# Binding the edge of a β-propeller sheet

The exposed edge of a β-sheet poses a double chemical problem. Its backbone amides and carbonyls need hydrogen-bond partners in the proper register, while the aromatic and charged side chains around them need a complementary surface. The target here was such a site on a PQQ-binding-like β-propeller repeat protein from [Kitasatospora] papulosa, and the binder was a 78-residue minibinder.

Target sequence: GALLHTTNRDQEVGAVERATGKVLWRRSTEVQAGDGCPALTLSGSGRTLLAADASQVTAFAAADGRRLWKFQDIGAPAPDGAAVTAPYRVLAAGKTSVVVQRERAFYAFPVE

Starting binder: QKSSGDLPQQRLDLKFSKSGDTLNGSLWSNMEEKDPKSLKRLLKNPLVKAAYAYAKKVGIKDIIFDFNIKKIPKSQRN

Predicted starting complex, target first:
């Protein structure tokens, strides 16, 4: 709607008012140093903004930037301990649920 | 503080095995369930749709769905 959602290489997510360009909010995803910007996806209702990167998926309230939840799969560690940093990807974000992929793993959970 | 995120998340792993030039896939799940009522209902699940679409994209021809992966080992399904 009236907001443009933004991201940058400092792992920040924000919103500006479309009509004025005024920055309304900005939030860190709190991801440690990484390559590139988080990928942004709005939920089907437009109320939840999802930011996906190689470390996690973070959900923000789209209007004011309040952090709603953070997702990382910290299950069983890799057998050899090597860090494989394939990014998370939001495949679908509906009004109530979200589907996320990382490599061969797929996850579904409530969008908010 | 815990939120309404206490609802269980669903997870599927698409695991590959290679035999010669053939890629085979199996879907493993943390869903415990006893038994999906029918394959049609399972295939409407968006998570399953996404995993199946990805499997096709990467060239897996056959996927074995194991609705009780934790309770029925793959070797028993033949």
């Amino acid at each position: 709607g009236a907001l443009l959602h933004t991201t940058n290489r400092d792992q920040e997510v924000g919103a500006v008012e479309r009509a004025t360009g005024k920055v309304l909010w900005r939030r860190s995803t709190e991801v440690q140093a990484g390559d590139g910007c988080p990928a942004l996806t709005l939920s089907g209702s437009g109320r939840t903004l999802l930011a996906a990167d190689a470390s996690q998926v973070t959900a923000f309230a789209a209007a004011d930037g309040r952090r709603l939840w953070k997702f990382q799969d910290i299950g069983a560690p890799a057998p050899d301990g090597a860090a494989v940093t394939a990014p998370y990807r939001v495949l679908a974000a509906g009004k109530t649920s979200v589907v996320v992929q990382r490599e061969r793993a797929f996850y579904a959970f409530p969008v908010e | 503080q815990k939120s309404s995120g206490d609802l269980p998340q669903q997870r599927l792993d698409l695991k590959f095995s290679k035999s010669g030039d053939t890629l085979n896939g199996s879907l493993w799940s943390n869903m415990e369930e006893k038994d999906p009522k029918s394959l049609k209902r399972l295939l409407k699940n968006p998570l399953v749709k996404a995993a199946y679409a990805y499997a096709k994209k990467v060239g897996i021809k056959d996927i074995i769905f194991d609705f009780n992966i934790k309770k029925i080992p793959k070797s028993q399904r033949n």

All structures and outcomes described here were computed, and none was measured experimentally.

In the starting model, binder Gln10, Leu12 and Leu14 lay in a strand that paired through backbone hydrogen bonds with target Ala108, Phe106 and Arg104, respectively. Binder Arg11 formed a salt bridge with target Asp73, and a helix carrying Leu47, Ala51 and Tyr54 rested against target Phe106. Each step made one swap in the binder and was compared with the best design so far, called the reference.

## The strand and helix around target Ala108

The first step, Q10L, was predicted to boost binding. Leucine kept the backbone hydrogen bond to target Ala108, but the pose shifted: binder Pro8 settled against target Phe71, Tyr107 and Phe109, while binder Leu47 left Ala108. The benefit may have come from this new seating on the aromatic patch, since the swapped side chain gained no contact itself. The variant became the reference.

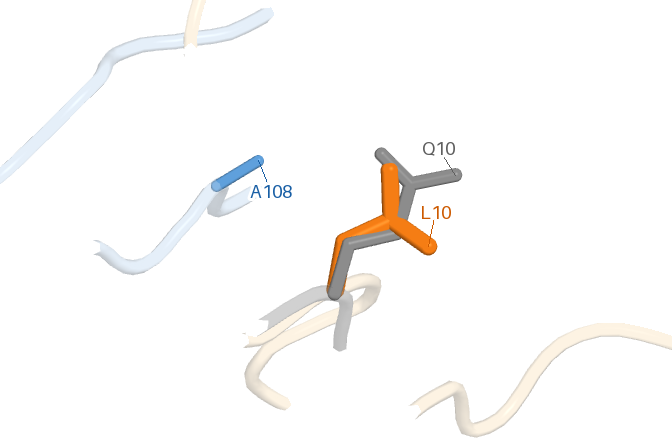
Q10L beside target Ala108, with the old side chain in gray, the new one in orange and target residues in blue. The close-ups each come from a single predicted structure, whose polar contacts are dashed; only those that persist from model to model count as bonds in the text.

With P46L, predicted affinity was far lower, and the swap was discarded. Pro46, in the binder's helix, had only grazed target Val99, yet the leucine variant could not be placed on the target with confidence. Proline's compact, rigid ring may have set the local shape of the helix, although there was no reliable structure to test that idea.

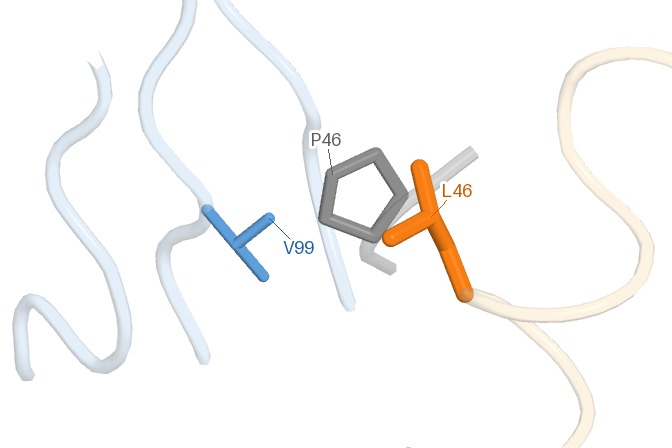
P46L near target Val99, with the variant laid onto the earlier design's pose.

At the adjacent helix position, N45F made the modelled interaction stronger. Asn45 had brushed target Ala108, and phenylalanine made no consistent target contact, so the effect was probably indirect. Binder Pro8 left the aromatic patch, while Ser4 and Gln9 packed against target Phe71 and Ser4 hydrogen-bonded to the backbone of target Gln72. The reference now carried Q10L/N45F.

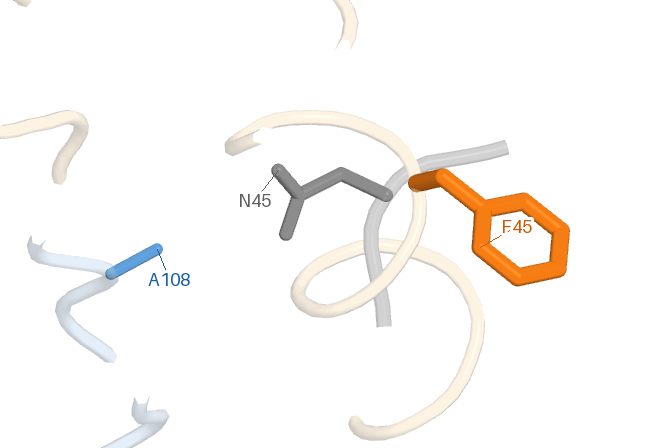
N45F near target Ala108.

## The strand beside target Arg104

K15E left predicted affinity essentially unchanged and was not kept. An acid near target Arg104 could in principle form a salt bridge, but glutamate, like the lysine before it, made only glancing contact from this strand position. The charge reversal apparently had no close partner to act on.

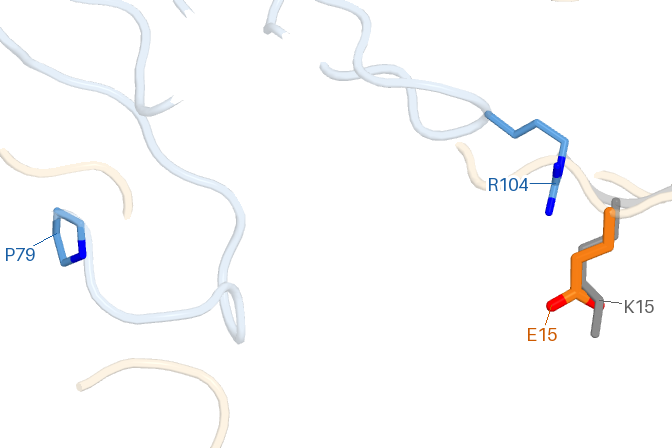
K15E with target Pro79 and Arg104.

L14F was expected to reduce affinity. Phenylalanine retained the strand pairing with target Arg104 and the packing on Phe106, and its ring also lay against Arg104. However, a further hydrogen bond from the binder's backbone to that arginine disappeared, as did the contact between binder Tyr54 and Arg104. The ring may have disturbed an arrangement that suited leucine, which was retained.

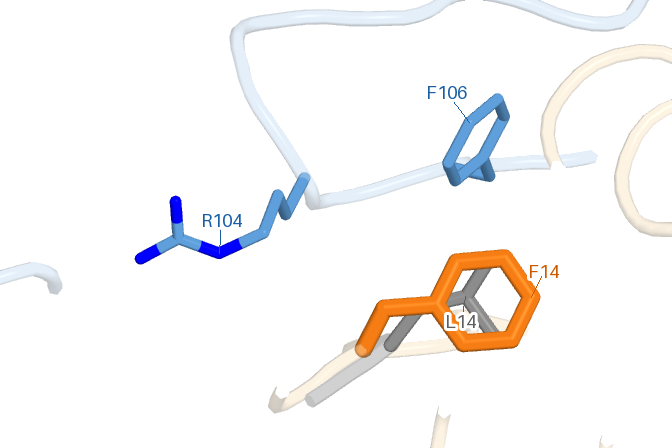
L14F with target Arg104 and Phe106.

## The terminal loops, helix and strand

Q76I made no appreciable difference to predicted binding. Gln76, in the binder's C-terminal loop, had rested on target Gly75, whereas isoleucine found no lasting partner. That contact seemed to be worth little, and the reference stayed as it was.

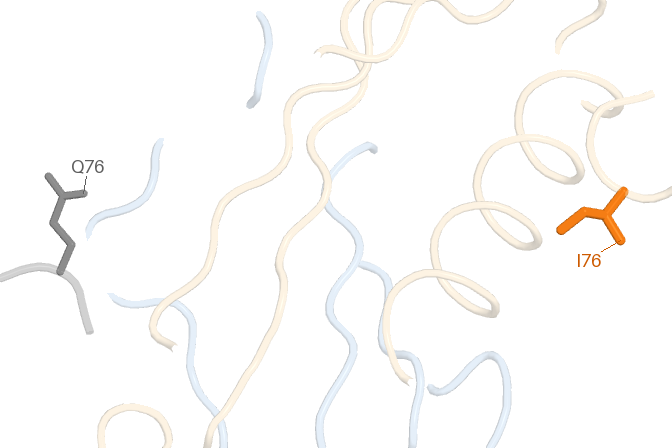
Q76I, with the old binder laid onto the new pose and no target residue close enough to be drawn.

Predicted affinity also held level with L42D, which was set aside. The helix lost the contact between its Leu42 and target Thr96, and aspartate formed none in its place. Tolerance of a charge suggested that this position was open to solvent.

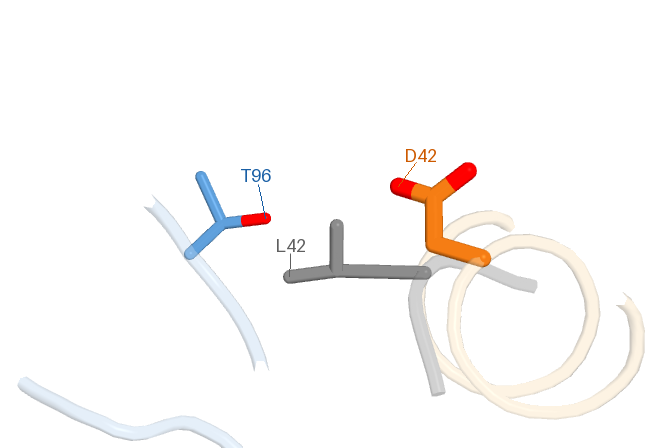
L42D near target Thr96.

The next step, F16Y, neither strengthened nor weakened the modelled interaction. Either ring packed from the binder's strand onto target Arg104, a common pairing for aromatic and guanidinium groups. The added hydroxyl made no hydrogen bond to the target, and phenylalanine stayed.

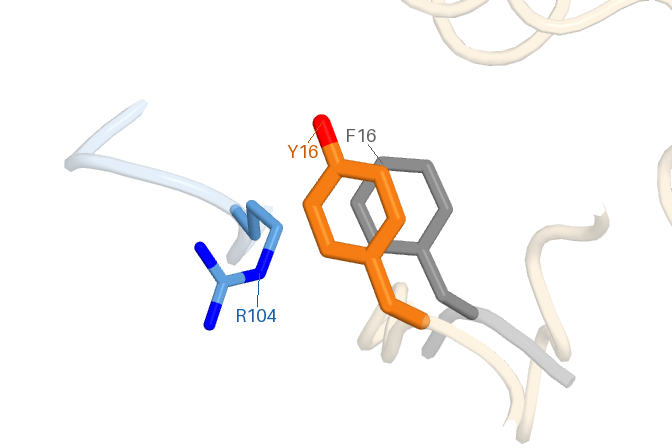
F16Y beside target Arg104.

Q9Y was expected to enhance affinity. Gln9, in the loop just before the binder's strand, had packed on target Phe71 and Phe109. Tyrosine kept both and also reached Tyr107. A broad ring plausibly covered this aromatic cluster better than a flexible amide, enough to outweigh the loss of the hydrogen bond from binder Ser4 to target Gln72. The reference became Q9Y/Q10L/N45F.

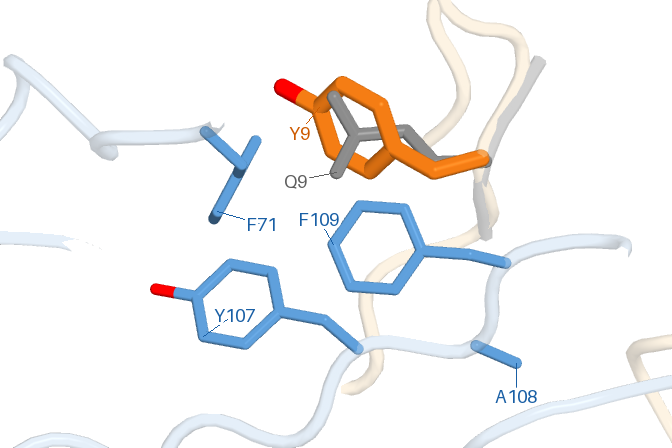
Q9Y with target Phe71, Tyr107, Ala108 and Phe109.

For N78A, predicted binding was about the same, and the swap was not adopted. The binder's terminal asparagine had hydrogen-bonded to the backbone of target Gln72, while alanine only packed against that residue. An exposed hydrogen bond competes with water, which may explain why losing it cost so little.

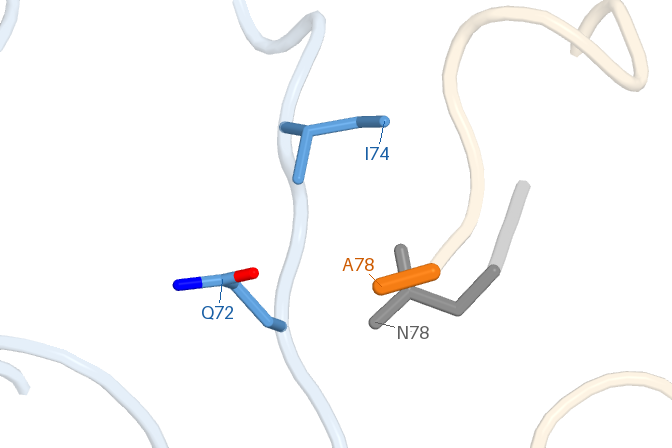
N78A with target Gln72 and Ile74.

## The helix face over the sheet

L47F was predicted to diminish binding, so leucine stayed. Phenylalanine touched the same target residues, Phe106, Tyr107 and Ala108, but the helix contacts around it changed. Binder Leu39 lost target Pro110, binder Leu43 lost Ala108, and binder Leu42 moved from Thr96 to Ala108 and Phe109. The larger ring seemed to push the helix into a poorer fit.

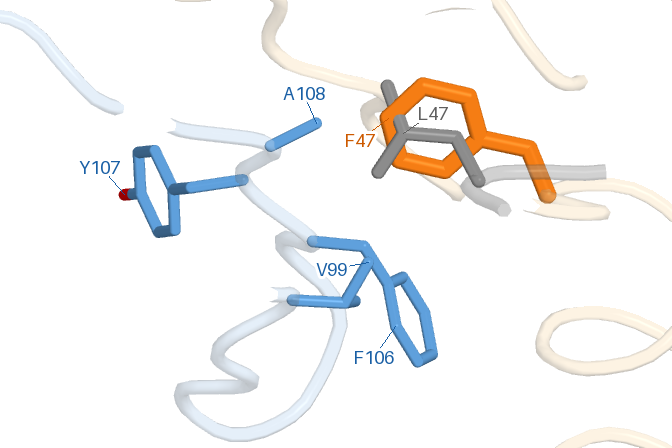
L47F with target Val99, Phe106, Tyr107 and Ala108.

Y54F had no clear effect on predicted affinity and was not carried forward. Both side chains packed on target Arg104 and Phe106, suggesting that the ring supplied the contact and the hydroxyl was dispensable.

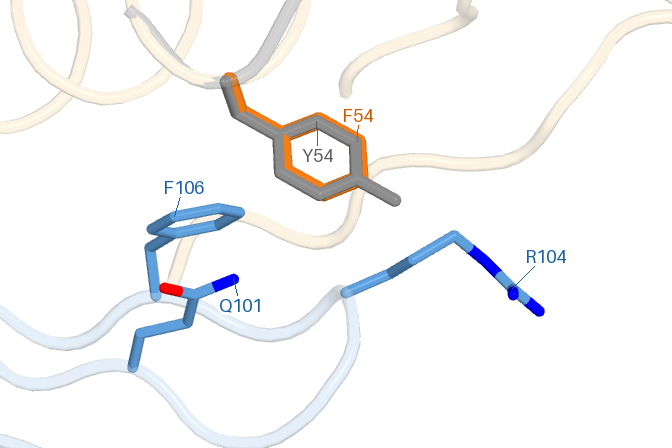
Y54F with target Gln101, Arg104 and Phe106.

The modelled interaction got weaker with L43V, and the reference was kept. Binder Leu43 had spanned target Ala108, Phe109 and Pro110, but the shorter valine no longer reached Phe109. Valine is also less favorable in helices, so both reach and backbone preference may have contributed.

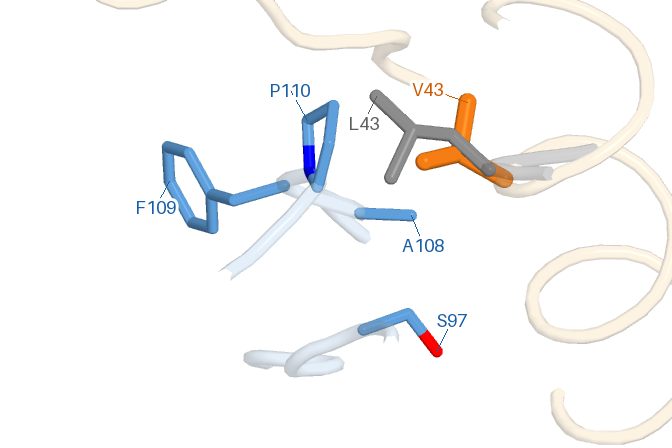
L43V with target Ser97, Ala108, Phe109 and Pro110.

## The N-terminal loop and the paired strand

S3Q left predicted binding where it was, and serine remained. Neither residue made a persistent contact with the target from this position near the binder's N terminus, so one polar side chain apparently served as well as another.

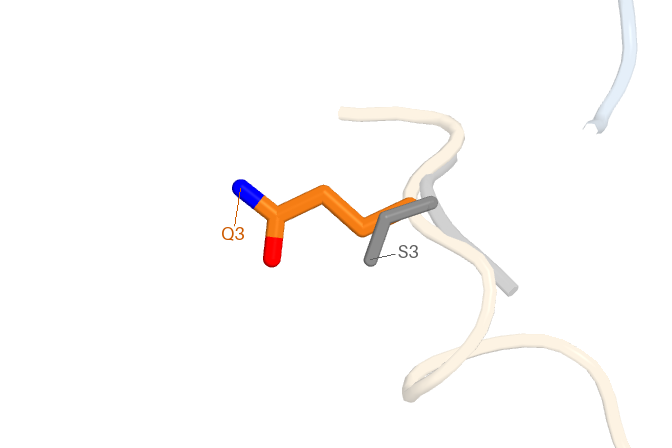
S3Q, with no target residue close enough to be drawn.

L12D was expected to reduce affinity sharply and was rejected. Binder Leu12 had sat in the middle of the paired strand, hydrogen-bonded through its backbone to target Phe106. With aspartate, no dependable binding pose emerged. Aspartate is a poor strand former and is costly to remove from water, and either property could have undermined the pairing.

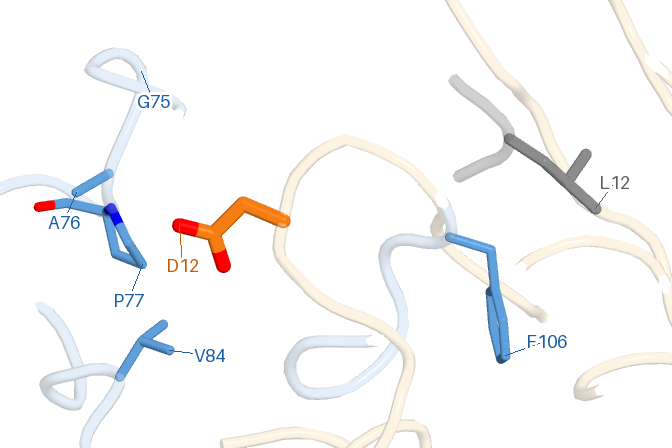
L12D with target Gly75, Ala76, Pro77, Val84 and Phe106, the variant laid onto the earlier design's pose.

With P8M, the modelled interaction was about as strong as before. Binder Pro8 had packed on target Pro110, whereas methionine only skimmed Ala108, Phe109 and Pro110. The longer chain seemed to find no snug site, and proline was kept.

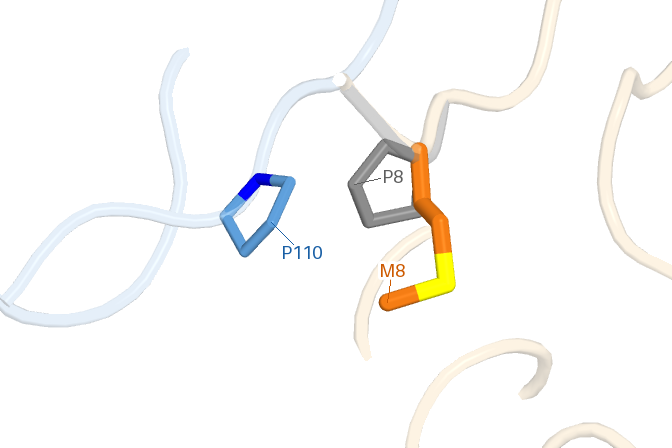
P8M near target Pro110.

## The C-terminal loop and the helix center

Q76H produced no real change in predicted affinity and was not retained. Binder Gln76 was by now only lightly touching target Ile74 and Gly75, while histidine packed on Gly75 and hydrogen-bonded to its backbone. Together with the isoleucine result, this suggested that contacts from this position counted for little, whether gained or lost.

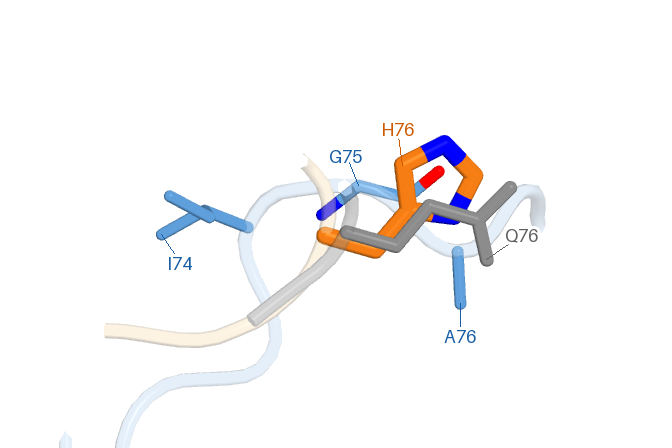
Q76H with target Ile74, Gly75 and Ala76.

Predicted affinity was lower with L47Y, which was also dropped. Tyrosine held none of leucine's contacts with target Phe106, Tyr107 and Ala108, and binder Leu39, Leu42 and Leu43 rearranged much as they had with phenylalanine. Because both aromatic swaps fared poorly, bulk or shape was a likelier cause than the hydroxyl alone.

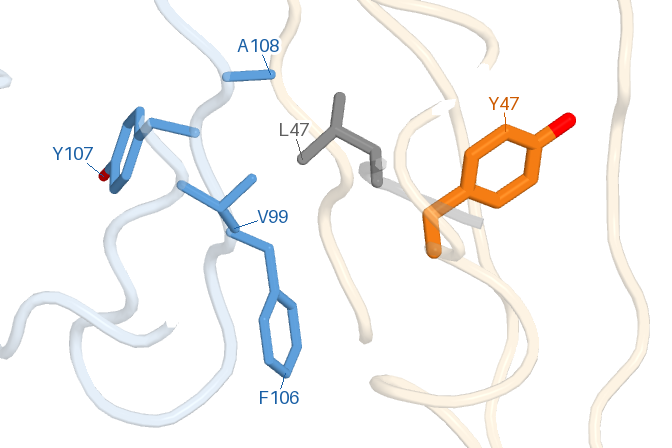
L47Y with target Val99, Phe106, Tyr107 and Ala108.

N78L was predicted to leave binding about the same, and the reference stood. Leucine gave up the hydrogen bond to the backbone of target Gln72 but packed on Gln72 and Ile74. As with alanine, the binder's terminus seemed indifferent to the change.

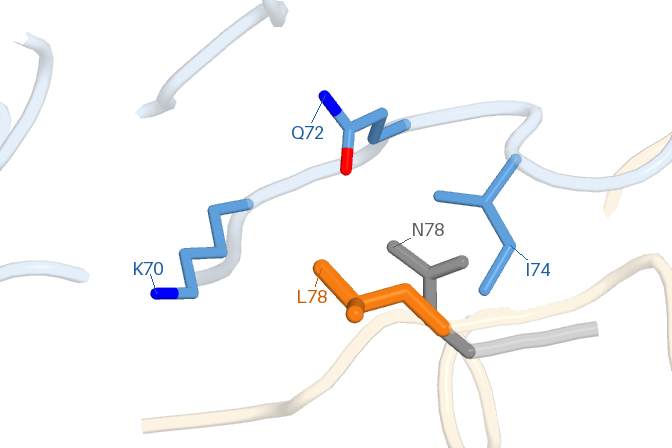
N78L with target Lys70, Gln72 and Ile74.

## The assembled interface

The best design overall was Q9Y/Q10L/N45F. Its predicted affinity was much higher than that of the starting binder, and its interface was modelled with confidence.

Final binder: QKSSGDLPYLRLDLKFSKSGDTLNGSLWSNMEEKDPKSLKRLLKFPLVKAAYAYAKKVGIKDIIFDFNIKKIPKSQRN

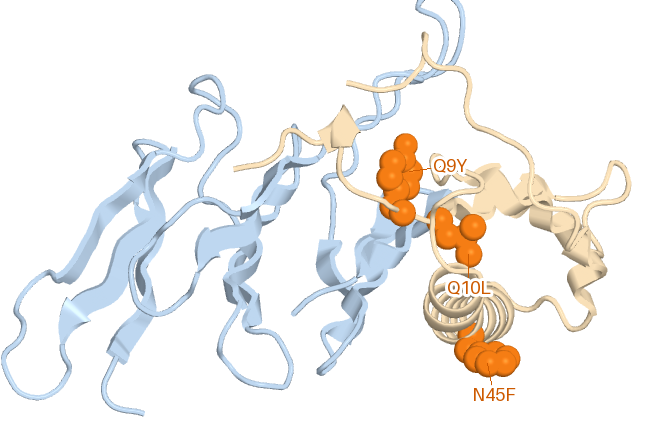
The whole final complex, with the target in pale blue, the binder in pale orange and the side chains that differ from the start as orange spheres.

## What the target wants from a binder

The predictions favored a strand paired with target Ala108, Phe106 and Arg104, with leucine at binder positions 10, 12 and 14. Aspartate in the middle of that strand and phenylalanine at position 14 were to be avoided. Just ahead of the strand, they favored a tyrosine at position 9 covering target Phe71, Tyr107 and Phe109. The salt bridge from binder Arg11 to target Asp73 persisted, as did the like-charge approach of binder Lys57 to target Arg89, but neither was tested.

On the helix, the models preferred leucine at positions 43 and 47, where shortening the former or making the latter aromatic lowered predicted affinity. Proline at position 46 was strongly preferred to leucine, and phenylalanine at 45 was preferred to asparagine despite making no consistent target contact. Either phenylalanine or tyrosine served at binder positions 16 and 54, against target Arg104. The swaps tried at binder positions 3, 8, 15, 42, 76 and 78 mattered little. Above all, the predictions favored an intact strand pairing flanked by nonpolar and aromatic side chains of well-matched size.